Side-chain changes in a minibinder against Cerasicoccus gluconokinase

The starting design is a 68-residue minibinder with three helices, set against gluconokinase from Cerasicoccus. All structures and binding outcomes here come from computation, and none has been measured.

Target sequence: MRPALIIGGVCLTGKTTLAHVIQKQANFRVEVIEGDELHTAVAIAKMRAGLPLNEDDREAWRSRIGVRIAQRPSDRLRVITCSALTRFTRDTLRSHGDCQFVFLTIPRALAELRATYRLMAEDEHFFQPAKYASLLDGQYRDLQIPNETETDCQVFDAEAIDADTIASLCLQDLRSD

Starting binder sequence: MVDLTEEEIEELADDLRRKGLKGIRGLSREEVMEVVREMWELLREARRREGEEPTEEDKERLRRVLRR

This is the structural model for those sequences.
Amino acid sequence: MRPALIIGGVCLTGKTTLAHVIQKQANFRVEVIEGDELHTAVAIAKMRAGLPLNEDDREAWRSRIGVRIAQRPSDRLRVITCSALTRFTRDTLRSHGDCQFVFLTIPRALAELRATYRLMAEDEHFFQPAKYASLLDGQYRDLQIPNETETDCQVFDAEAIDADTIASLCLQDLRSD
Amino acid sequence: MVDLTEEEIEELADDLRRKGLKGIRGLSREEVMEVVREMWELLREARRREGEEPTEEDKERLRRVLRR
């Protein structure tokens, strides 16, 4: 049985794009699971209202991802997008079943620009250019990029390496198992 | 110090206006130029938090974001 493949990183690093490229390139069945869709209905309502999530919300979210990890289908690879920014979150996911992590990074400056652009594209009420604040400060504060002690993690510079190349490398590693 | 020139700001603002994004559709050219200036300042602040100054590569990052 293959471990669940977790695609991590700060938002706007291309996690969903990579998941779909892996699915397209694989010569076997891949199920893509968007971790953000596994929040509770209450947490989703909070996020849509611009309200912060508390630790109970995050714990429920981690648990719901863990359920998908524990299911262990024999007929497909699960590719799960989940920021998984902290070692604690990654260890929590590991406690539910075998995981392998692909962690995407980009320069913070680029991530902040992409976040602002997305707001301009999606929010017709976006009009406070002189009041731009960091949209990602919390995520970068939490960010613990995996290091050598996490032997189930690969870290990629997603600005330097395109999604097709990252997907090919991930699939080569899985085939060698 | 690497900074956007006025000509670069004008070009980026014109590119951004052509996108027709919801959040800027009703803005004048001068207002969109101010959006570009503020995005550059956001980038500068992100670099400063890492103890760095903006570079020419950061201008290219801004161009790539705004010209998508």

The binder lies along a target helix running from Arg108 to Glu122. Binder helix 1 and the following loop gather around the target's Met120, while helices 2 and 3 flank its Leu113. At the edges, binder Arg49 forms a salt bridge with target Asp137, and binder Arg61 and Arg64 pair with target Glu159. Each step makes one change to the running best, which is initially this design.

1. Leu16Met lowers the predicted affinity, so leucine stays. Either side chain rests against the target's Met120 from binder helix 1, and the contacts alone don't explain the drop. Methionine is more flexible and may cost more to hold in place.

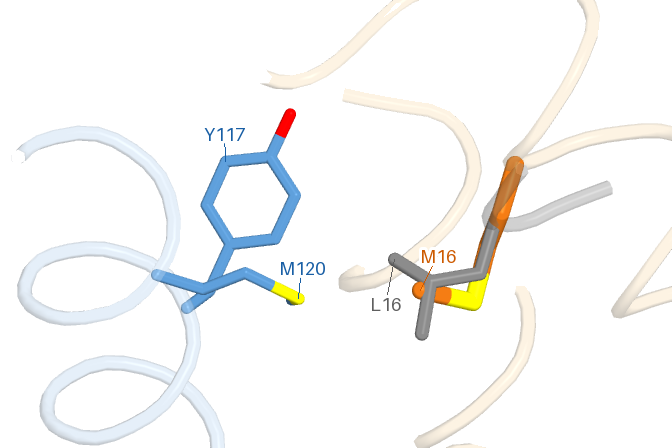
Leu16Met beside target Tyr117 and Met120, with the old side chain in gray, the new one in orange and target residues in blue. These views use one predicted model apiece and draw its polar contacts as dashes; a bond that most other predictions lack is treated as absent in the text.

2. With Val32Ile, predicted affinity is about the same, and the change is not kept. Neither residue at this helix 2 position makes lasting contact with the target, so the extra carbon probably has little to offer. Elsewhere, binder Arg61 settles against target Glu159, without evident benefit.

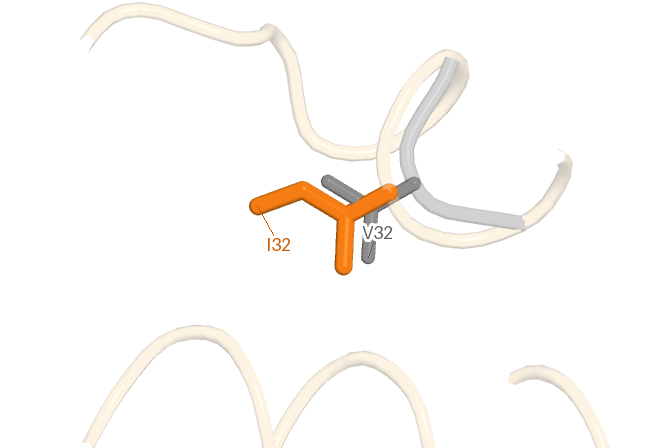
Val32Ile, with no target residue near enough to be drawn.

3. Arg68Glu leaves predicted binding essentially unchanged, and arginine remains. The binder's last residue sits near the target's Arg114, and glutamate removes that pairing of positive charges but finds no stable partner. A chain end may be mobile and exposed enough that its charge hardly matters.

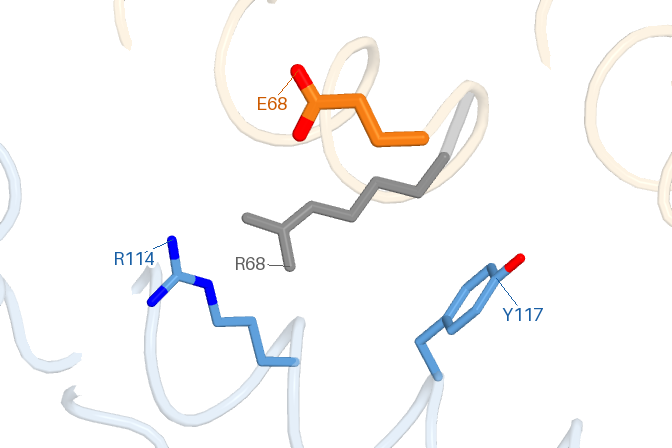
Arg68Glu with target Arg114 and Tyr117.

4. Glu38Leu is predicted to bind more tightly and becomes the running best. The glutamate on helix 2 lies against Pro129 and Ala130 of the target, whereas leucine only grazes Phe127. Since there is no gain in packing to speak of, the benefit may come from taking a charge away from a nonpolar patch.

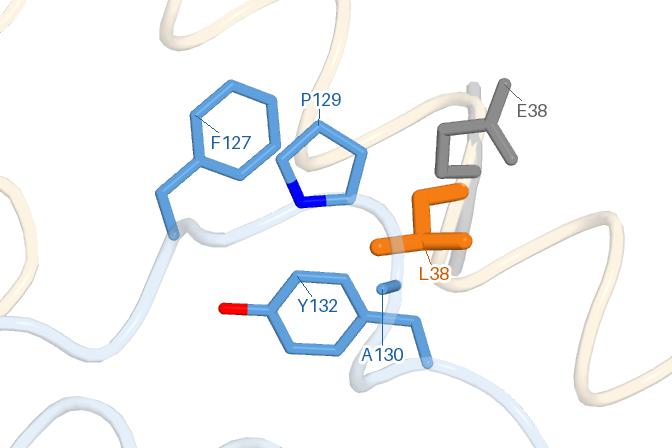
Glu38Leu with target Phe127, Pro129, Ala130 and Tyr132.

5. Leu42Val raises predicted affinity and is carried forward alongside Leu38. In the running best, this helix 2 leucine just brushes the target's Thr116 and Ala133. Valine sits against Glu112 and Tyr132 instead, although neighboring binder Leu43 loses touch with target Ala109. The shorter side chain plausibly lets the helix seat better.

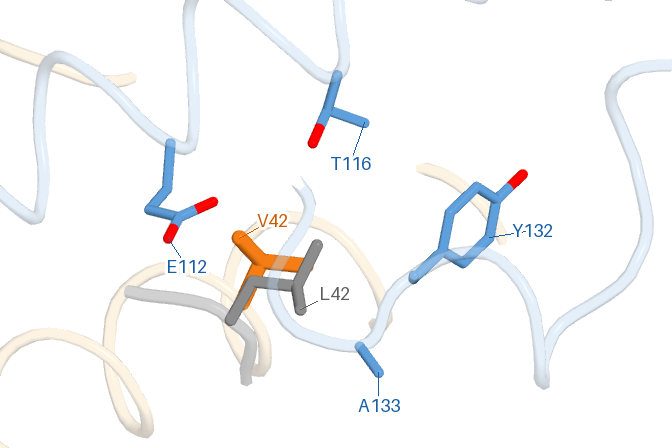
Leu42Val with target Glu112, Thr116, Tyr132 and Ala133.

6. Leu21Tyr is predicted to bind more weakly and is dropped. From the binder's first loop, leucine reaches across the target's Tyr117, Met120 and Ala121, but tyrosine holds only Tyr117. Binder Met39, Ala46 and Glu50 pick up contacts with target Tyr117, Glu112 and Arg108, respectively, without making up the difference. A broad, rigid ring may suit this spot less well than a branched aliphatic group.

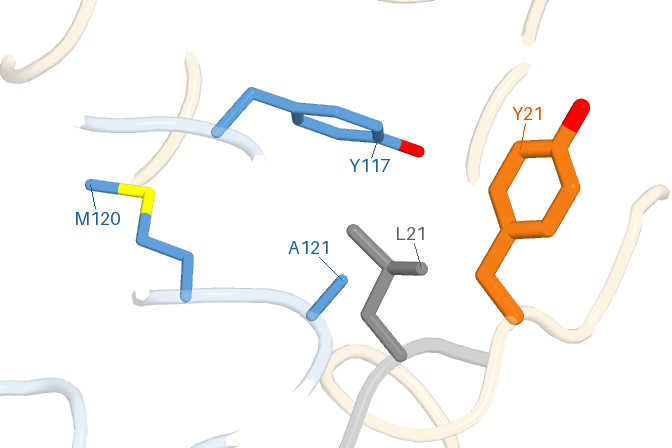
Leu21Tyr with target Tyr117, Met120 and Ala121.

7. After Leu43Phe, predicted affinity is far lower, so the running best stands. Leucine on helix 2 meets the target's Leu113, and phenylalanine adds Ala109 to that. However, binder Val35 comes away from target Met120 and binder Arg61 from target Pro107. The ring may wedge the surfaces apart, gaining a local contact at the expense of the wider fit.

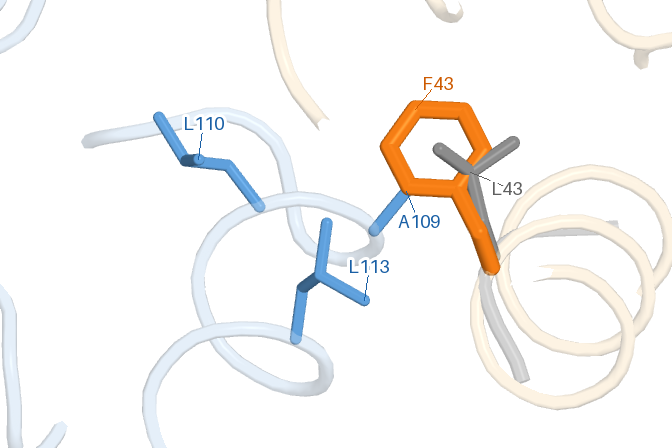
Leu43Phe with target Ala109, Leu110 and Leu113.

8. Val65Ala sharply weakens predicted binding and is set aside. Valine on helix 3 fits against the target's Leu113 and Tyr117, while alanine scarcely reaches Tyr117. Binder Lys22 gains a backbone hydrogen bond to target Met120, but binder Val35 and Arg47 lose their contacts with Met120 and Ala109. The likely problem is a gap left over the hydrophobic center of the site.

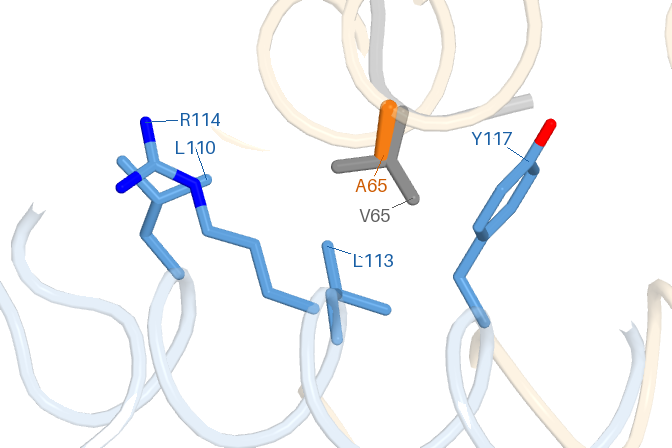
Val65Ala with target Leu110, Leu113, Arg114 and Tyr117.

9. Arg61Lys is predicted to bind much more weakly, and arginine is retained. This helix 3 arginine lays its side chain against the target's Pro107 and Leu110 and forms a salt bridge with Glu159. Lysine makes only glancing contact with Leu113 and Glu159. Positive charge alone appears insufficient, perhaps because the site needs the reach and flat guanidinium group of arginine.

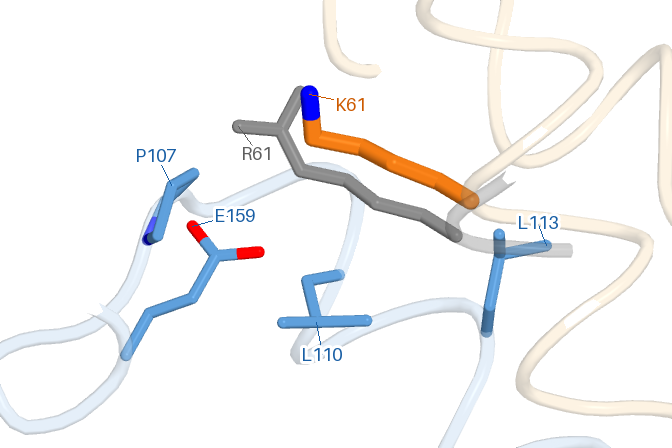
Arg61Lys with target Pro107, Leu110, Leu113 and Glu159.

10. For Leu21Phe, predicted affinity is lower, so leucine stays in the loop. Phenylalanine keeps the contacts with target Tyr117, Met120 and Ala121, though binder Val35 loses Met120. Taken with step 6, this points to aromatic bulk or shape as the difficulty, since leaving off tyrosine's hydroxyl does not cure it.

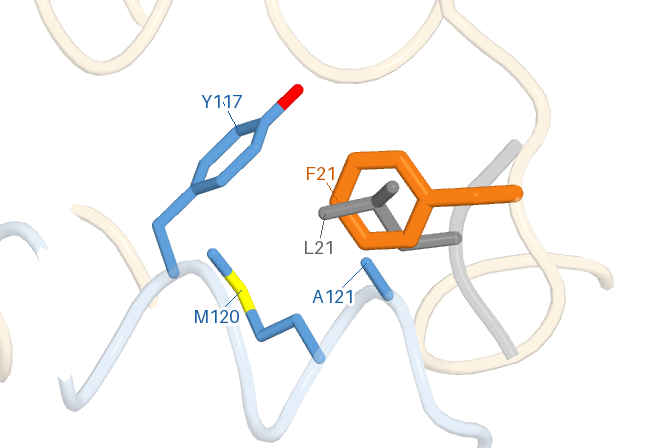
Leu21Phe with target Tyr117, Met120 and Ala121.

11. Arg61Asp brings a large fall in predicted affinity and is discarded. Aspartate still touches the target's Leu110 but gives up Pro107 and the salt bridge to Glu159, and binder Arg64 loses its own bridge to that glutamate. A short, acidic side chain seems a poor match for an acidic partner. As with lysine, arginine's combination of packing and charge pairing is gone.

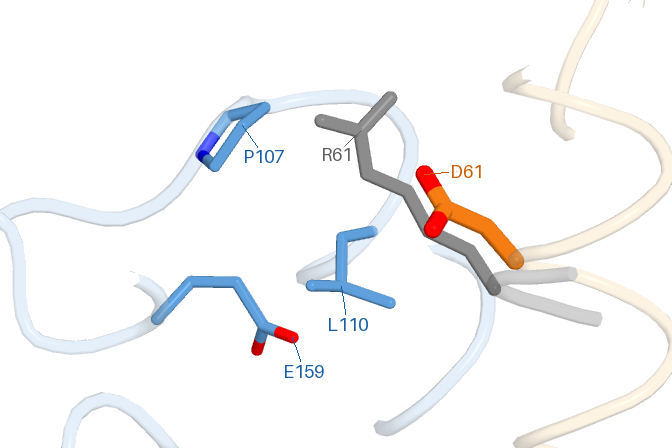
Arg61Asp with target Pro107, Leu110 and Glu159.

12. Glu50Tyr makes predicted binding weaker, leaving the running best as it is. The helix 2 glutamate lies at the fringe of the target's Arg108, and tyrosine makes fuller contact with it. Binder Leu43 regains target Ala109, while binder Leu27 loses target Phe127. The contacts give no clear cause, though glutamate may offer a loose attraction to the arginine that tyrosine cannot replace.

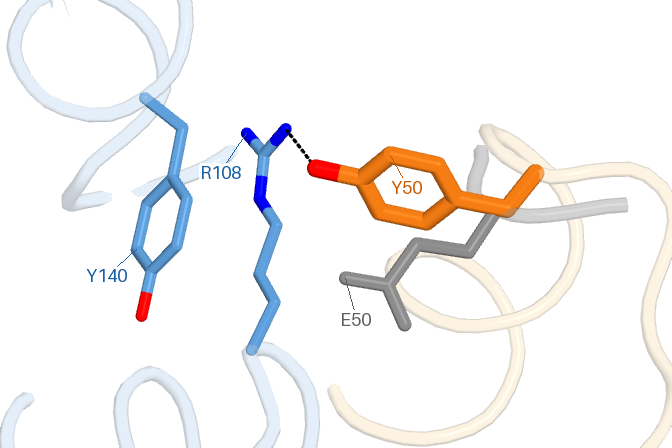
Glu50Tyr with target Arg108 and Tyr140.

13. With Leu43Val, predicted affinity is higher, and the change joins Leu38 and Val42 in the running best. Valine keeps leucine's contact with the target's Leu113. Binder Arg49 now rests against target Arg108, while binder Leu27 and Arg47 let go of Phe127 and Ala109. Given the result with phenylalanine, space here seems tight, and a compact side chain may let helix 2 sit closer.

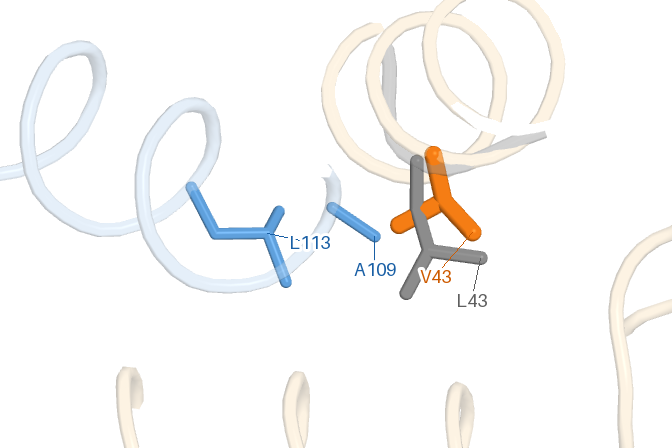
Leu43Val with target Ala109 and Leu113.

14. Arg49Asp is predicted to bind far more weakly and is not adopted. Arginine on helix 2 bridges to the target's Asp137 while lying against the similarly charged Arg108. Aspartate reverses the arrangement, bridging to Arg108 but placing its negative charge near Asp137, and binder Leu27 recovers target Phe127. The pairing with Asp137 is apparently the more valuable one.

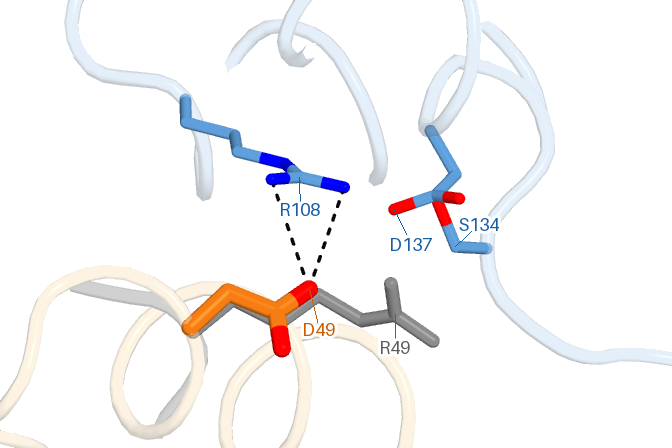
Arg49Asp with target Arg108, Ser134 and Asp137.

15. Val65Leu makes little difference to predicted affinity, so valine stays. Leucine covers the same target residues, Leu113 and Tyr117, and binder Leu27 and Leu38 gain contacts with target Phe127 and Tyr132. Set beside the alanine result, this suggests that the position needs enough hydrophobic bulk to reach Leu113 and Tyr117, and that valine already supplies it.

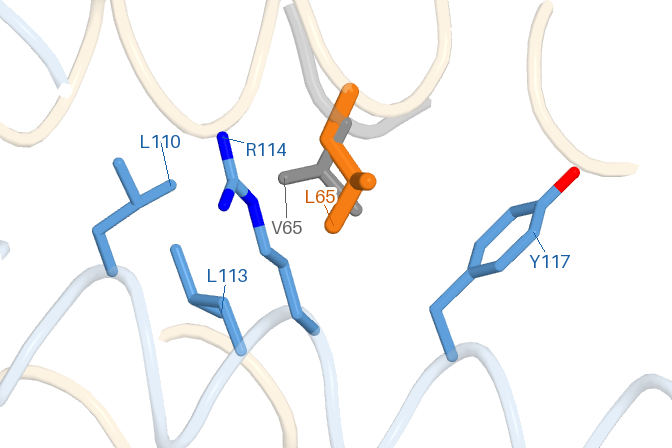
Val65Leu with target Leu110, Leu113, Arg114 and Tyr117.

The best design overall comes from step 13 and carries Glu38Leu/Leu42Val/Leu43Val, all on helix 2. It is predicted to bind far more tightly than the starting design, and its interface is modelled with confidence.

Final binder sequence: MVDLTEEEIEELADDLRRKGLKGIRGLSREEVMEVVRLMWEVVREARRREGEEPTEEDKERLRRVLRR

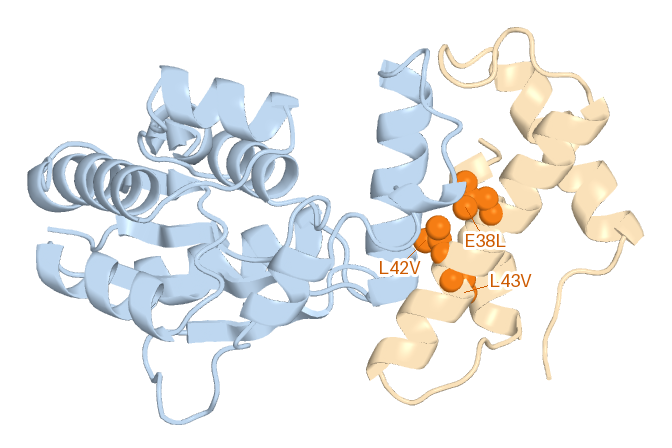
The whole final complex, with the target in pale blue, the binder in pale orange and the side chains that differ from the start as orange spheres.

For this target, the predictions favor compact aliphatic side chains along the helix bearing Leu113, Tyr117 and Met120. On the binder, that means leucine at 16 and 21, valine at 42 and 43, and valine or leucine at 65. Binder Met39, Ile24, Leu62 and Leu66 and the Gly23 backbone hydrogen bond to target Met120 complete this core, though none was varied. Leucine is preferred to glutamate at binder position 38, even with little direct contact. At the rim, the predictions favor arginine at 61 for the target's Glu159 and at 49 for its Asp137.

The binder changes they disfavor are aromatic rings at 21, 43 and 50, methionine at 16, alanine at 65, aspartate at 49 or 61, and even lysine at 61. Fit appears to matter more than added contact, since larger side chains sometimes touch more of the target while lowering predicted affinity.